Biochemist: The target is an ArsR family transcriptional regulator from Actinomycetes. Its sequence is: MTRNTEGRSGEAHAALAHVTRSEILNYLKDKDYVRAGQIAEDLGIANSTLSGHLKVMKSAGLLVSRQQGTEVQYRANLSTIEDLILSLKSFLTR

The starting design is a 76-residue minibinder: SEEEQAAKEAIVAATPPEDLLDVAIKLIISVIKSIQRAPGGRKGLSKRTKRILLFKLDVAQMLVKKHKRVEAARRQ

This is the structural model for those sequences.
């Protein structure tokens, strides 16, 4: 089951099909890099829960991370969103 | 068609700049959920339904592109 969702298209679908992850993406849409702790605080999500979502979203390419000192920061990756749109269009027209 | 393109452009034009990406993401999620709920996957999607989903994806693409332009202009 999980192996069928590890493809690039399947990972992007799974990553966006969760309400919490869409909220994270919407929060980051017009921001530069934001610390994981700040995301958790602003959205009211436990750090451990957020960490899981961030890992899934990063693995799917929806987020870009960077190390800033001892903290990991994230921003939205709009190119991946555009690629997902194209992938869905291709899937619907083949 | 020119009418279909005009409809897409009207939706984008009516979307406030602060909502562009949010609306685009909601359209994408709507398409994904429609595909997931179709009996038999892609084969369970009617031709009419596929056209509606493609319309949504076209609008989402236009909204993302406009969001990028608005963000680029704001940073200057």
């Amino acid at each position: 089951m999980t192996r069928n969702t590890e493809g690039r298209s399947g990972e992007a679908h799974a990553a966006l099909a969760h309400v919490t992850r869409s909220e994270i993406l919407n929060y980051l849409k017009d921001k530069d890099y934001v610390r994981a702790g700040q995301i958790a605080e602003d959205l009211g999500i436990a750090n451990s829960t957020l960490s899981g979502h961030l890992k899934v979203m990063k693995s799917a390419g929806l987020l870009v991370s960077r190390q800033q000192g001892t903290e990991v920061q994230y921003r939205a990756n709009l190119s991946t969103i555009e690629d997902l749109i194209l992938s869905l269009k291709s899937f619907l027209t083949r | 068609s020119e009418e279909e393109q005009a409809a897409k452009e009207a939706i984008v034009a009516a979307t406030p700049p602060e909502d562009l990406l949010d609306v685009a993401i909601k359209l994408i999620i709507s398409v994904i959920k429609s595909i997931q709920r179709a009996p038999g996957g892609r084969k369970g999607l009617s031709k009419r339904t596929k056209r509606i989903l493609l319309f949504k994806l076209d609008v989402a693409q236009m909204l993302v592109k406009k969001h990028k332009r608005v963000e680029a202009a704001r940073r200057q």

Where does it sit?

Structural biologist: Its second and third helices cover a mostly helical site, where target Leu16, Leu25, Ile85, Leu88, Phe91 and Leu92 offer nonpolar surface alongside charged Lys29, Glu82 and Lys89. Every structure and outcome here is a computed prediction, with no laboratory measurement behind it.

Biochemist: Take each candidate against the best design so far. What does Leu57→Phe do in the binder's third helix?

Structural biologist: Predicted binding is weaker, so leucine stays. The ring keeps leucine's contacts with target Ile85, Leu88 and Lys89 and adds Leu92, but may fit poorly among them.

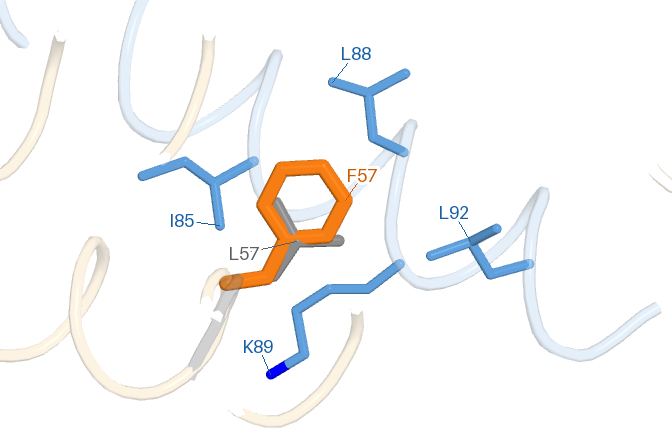
Leu57→Phe beside target Ile85, Leu88, Lys89 and Leu92, with the old side chain gray, the new one orange and target residues blue. Here and below, any dashes link polar atoms that lie close in one sampled model; the text goes by what most predictions agree on, which may be fewer bonds.

Biochemist: And Ala60→Met, in the same helix?

Structural biologist: It weakens predicted binding and is dropped. Methionine presses against target Ile85, which alanine only grazes, but binder Ile28 loses that residue as neighboring contacts shift. The extra bulk may disturb existing packing.

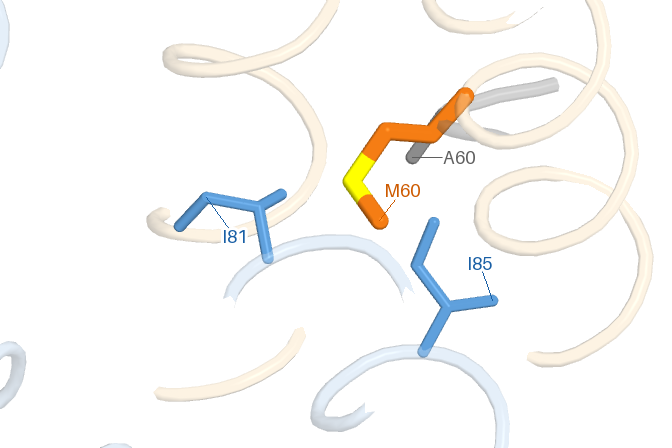
Ala60→Met beside target Ile81 and Ile85.

Biochemist: What about Asp22→Glu, in the second helix?

Structural biologist: Predicted binding is stronger, and the mutation carries forward. Both acids rest against target Asn26, so the local contacts don't explain the gain. Elsewhere, binder Arg42 gains a hydrogen bond to the target's Phe91 backbone and contact with Leu92.

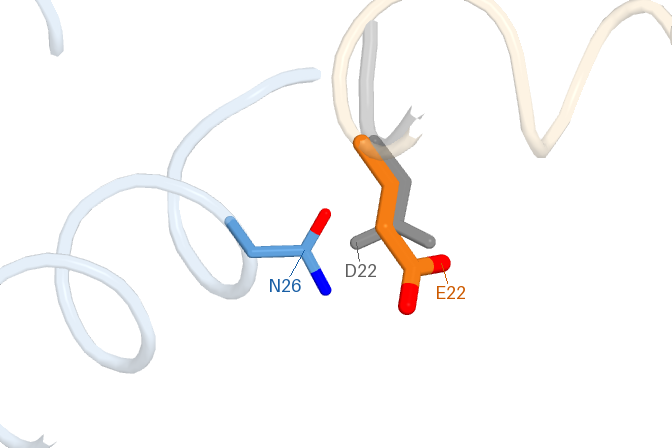
Asp22→Glu beside target Asn26.

Biochemist: Further along that helix, Ile29→Ser?

Structural biologist: This candidate is predicted to bind more weakly, so isoleucine remains. It brushes target Leu16 and Ser22, whereas serine hydrogen-bonds to the Leu16 backbone. That bond may not repay the loss of nonpolar surface.

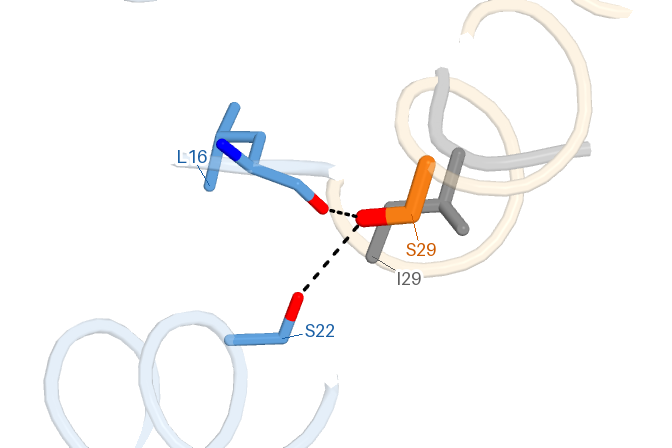
Ile29→Ser beside target Leu16 and Ser22.

Biochemist: How does His67→Phe fare, in the third helix?

Structural biologist: Predicted binding is about the same, and histidine stays. Both rings touch target Leu78. Phenylalanine trades a hydrogen bond to the target's Lys29 backbone for packing against that residue, perhaps an even exchange.

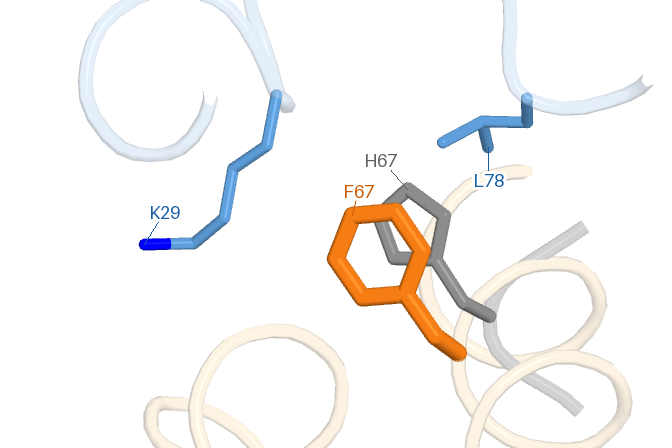
His67→Phe beside target Lys29 and Leu78.

Biochemist: And Gln36→Glu, in the second helix?

Structural biologist: It strengthens predicted binding and joins the best design so far. Glutamate touches target His13 less than glutamine does, so the benefit may lie elsewhere: binder Glu18 gains a backbone hydrogen bond with target Lys29, binder His67 settles against that lysine, and binder Arg75 bonds to the target's Lys31 backbone.

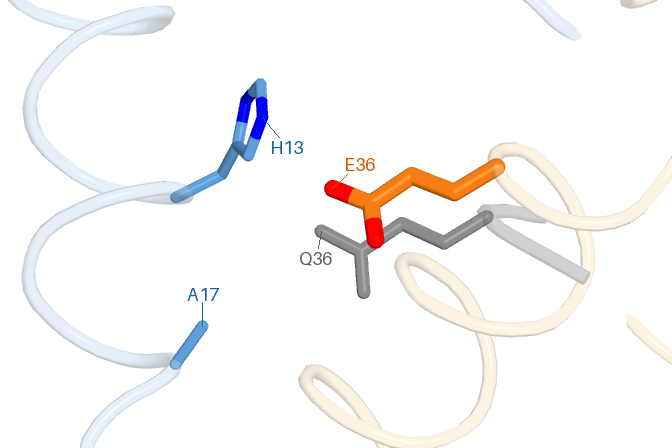
Gln36→Glu beside target His13 and Ala17.

Biochemist: What does Leu57→Phe do on this background?

Structural biologist: Again predicted binding is weaker, and leucine stays. The ring adds target Leu92 as before, while binder Ile28 loses target Leu84 and binder Ile29 loses target Leu16.

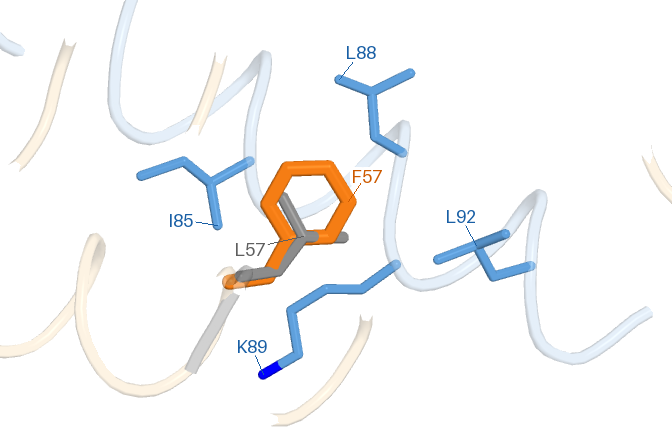
Leu57→Phe beside target Ile85, Leu88, Lys89 and Leu92.

Biochemist: And Leu57→Val?

Structural biologist: Predicted binding hardly changes, so valine isn't adopted. Although contacts shift elsewhere, it still reaches target Ile85, Leu88 and Lys89, suggesting that a smaller aliphatic side chain suffices.

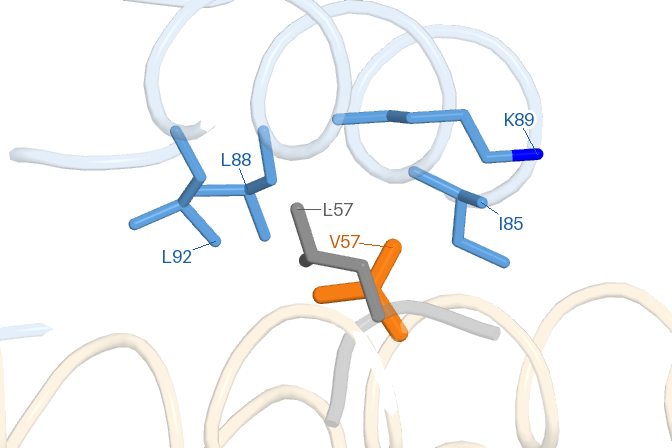
Leu57→Val beside target Ile85, Leu88, Lys89 and Leu92.

Biochemist: What about Leu57→Tyr?

Structural biologist: Predicted binding is far weaker, and the mutation is dropped. Tyrosine gives up target Ile85 for Leu92, and binder Ile28 and Ile29 lose the same partners as with phenylalanine. Aromatic rings seem too bulky here, and a hydroxyl may be costly to bury.

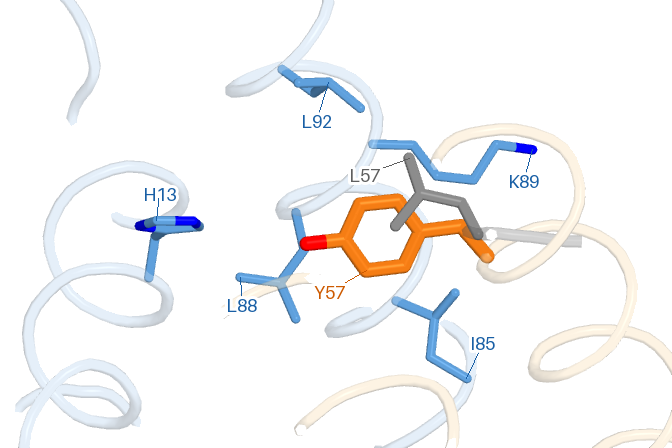
Leu57→Tyr beside target His13, Ile85, Leu88, Lys89 and Leu92.

Biochemist: Back in the second helix, Glu22→Thr?

Structural biologist: That gives weaker predicted binding, so glutamate stays. Threonine hydrogen-bonds to target Asn26, which glutamate now only skims. However, binder Glu18 loses its bond to target Lys29 and binder Ile29 leaves target Leu16, which together may outweigh the gain.

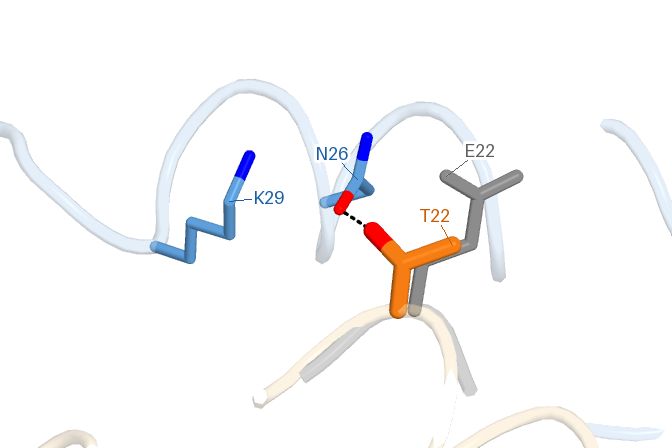
Glu22→Thr beside target Asn26 and Lys29.

Biochemist: One turn along, Ile25→Ser?

Structural biologist: This candidate is predicted to bind much more weakly and is set aside. Isoleucine lies against the target's Leu25, while small, polar serine finds no steady partner, probably leaving a hydrophobic patch uncovered. Hydrogen bonds from binder Glu18 and Arg42 also disappear.

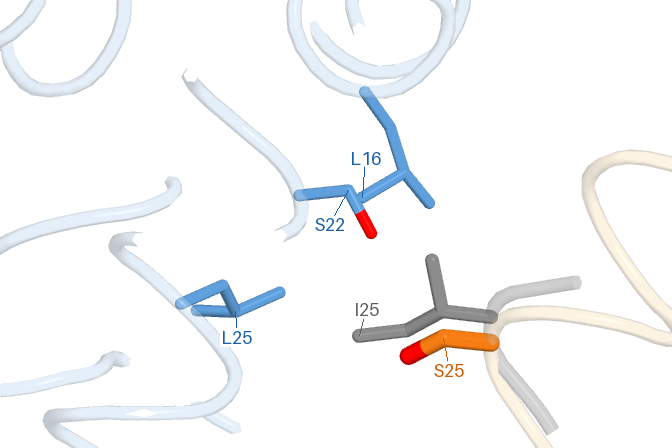
Ile25→Ser beside target Leu16, Ser22 and Leu25.

Biochemist: How about Glu22→Val?

Structural biologist: Predicted binding holds level, and glutamate is retained. Valine sits more fully against target Asn26, while binder Glu18 and Arg75 lose their hydrogen bonds. A negative charge appears unnecessary here.

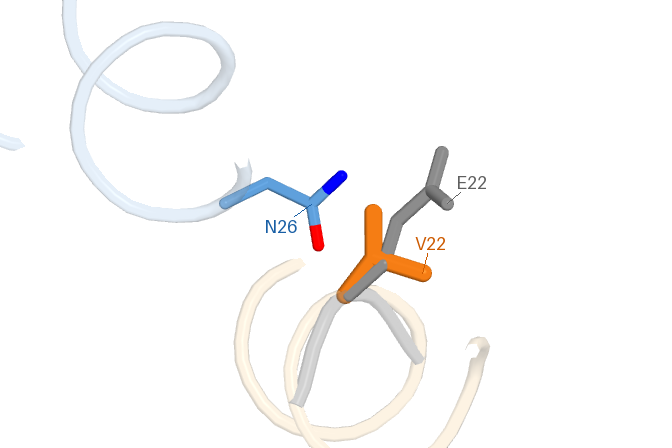
Glu22→Val beside target Asn26.

Biochemist: And Ile25→Leu?

Structural biologist: Predicted binding is stronger, making this the best design so far. Leucine keeps target Leu25 and adds target Leu16, which binder Ile28 now also reaches, though binder Arg42 loses its hydrogen bond. Branching farther from the backbone may let the same nonpolar volume fit better.

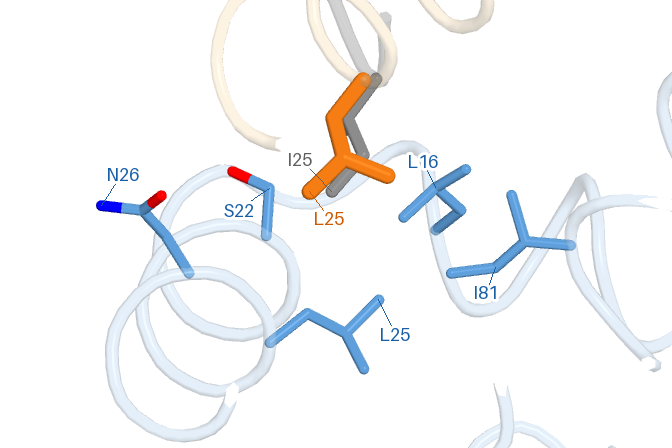
Ile25→Leu beside target Leu16, Ser22, Leu25, Asn26 and Ile81.

Biochemist: In the third helix, what does Asp58→Tyr do?

Structural biologist: It leaves predicted binding much the same, so aspartate stays. A salt bridge with target Lys89 becomes packing against that lysine, and binder Arg42 regains its hydrogen bond, which may compensate.

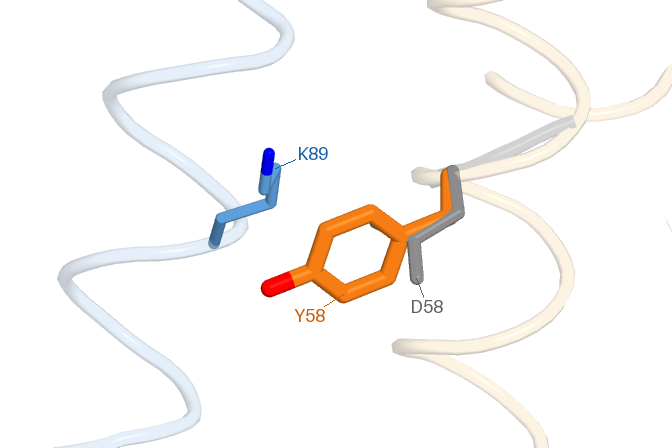
Asp58→Tyr beside target Lys89.

Biochemist: And Glu71→Met, later in that helix?

Structural biologist: Predicted binding is similar, and the mutation isn't kept. Both side chains lean on target Asp30, so removing the negative charge brings no evident benefit.

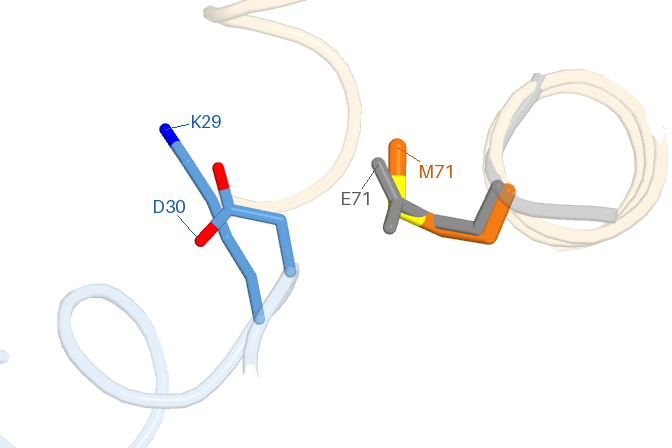
Glu71→Met beside target Lys29 and Asp30.

Biochemist: What about Arg42→Lys, in the loop between those helices?

Structural biologist: There is little change in predicted binding, and arginine remains. Lysine adds hydrogen bonds to the backbones of target Phe91 and Arg94. Either residue touches Phe91 and puts a positive charge near Arg94, which may explain the tie.

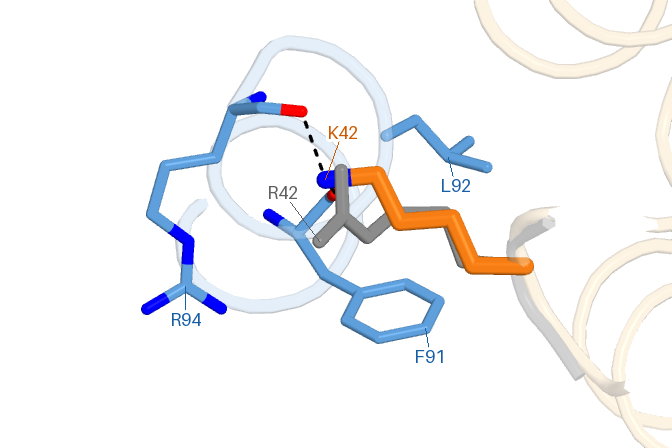
Arg42→Lys beside target Phe91, Leu92 and Arg94.

Biochemist: How does Lys68→Val fare, in the third helix?

Structural biologist: Predicted binding stays about level, and lysine is kept. Valine loses the salt bridge with target Glu82 and only grazes Leu78, so lysine's contacts with them seem to contribute little.

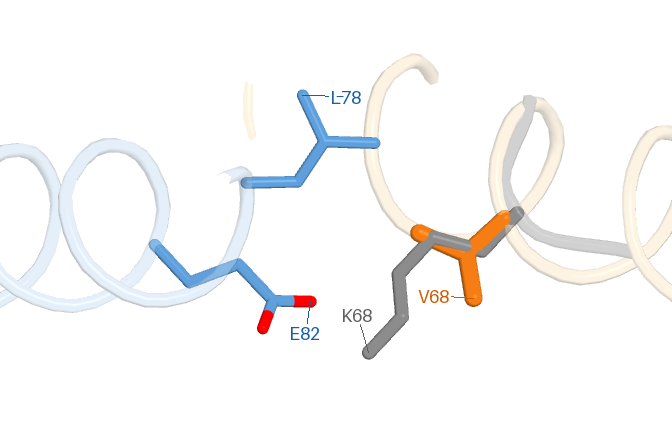
Lys68→Val beside target Leu78 and Glu82.

Biochemist: And Ile35→Asn, in the second helix?

Structural biologist: Predicted binding is essentially unchanged, so isoleucine stays. Polar asparagine keeps target Phe91 but loses Leu92, suggesting that this particular contact is dispensable.

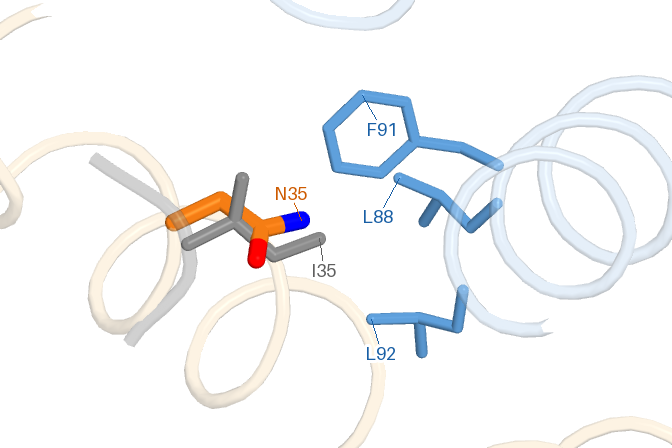
Ile35→Asn beside target Leu88, Phe91 and Leu92.

Biochemist: Which candidate is best overall?

Structural biologist: The one combining Asp22→Glu, Ile25→Leu and Gln36→Glu. Its predicted binding is far stronger than the starting design's, and its interface is modelled with confidence. Its sequence is: SEEEQAAKEAIVAATPPEDLLEVALKLIISVIKSIERAPGGRKGLSKRTKRILLFKLDVAQMLVKKHKRVEAARRQ

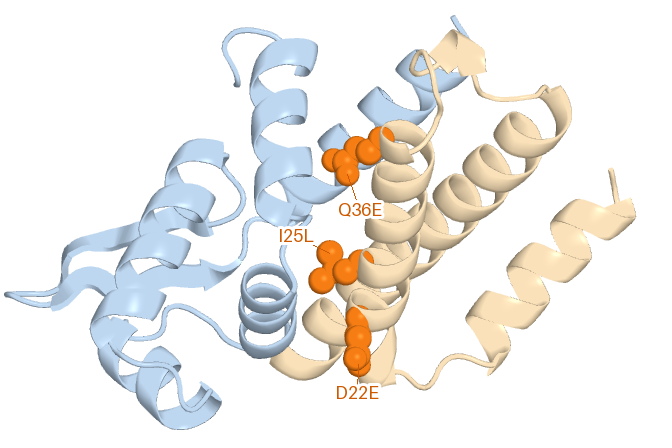
The final complex, with the target pale blue, the binder pale orange and side chains that differ from the start as orange spheres.

Biochemist: What does this target want from a binder?

Structural biologist: The predictions favor a well-fitted aliphatic core: leucine at binder position 25 against target Leu16 and Leu25, isoleucine at 29, and leucine or valine at 57 against target Ile85, Leu88 and Lys89. Binder Leu21, Ile28, Ile32, Leu53 and Leu54 extend that surface, though no mutation tests them. Glutamate is favored at binder position 36, and glutamate or valine at 22, while 35, 42, 58, 67, 68 and 71 each tolerate the one replacement tried. The predictions argue against aromatic rings at 57, methionine in place of alanine at 60, serine at 25 or 29, and aspartate or threonine at 22.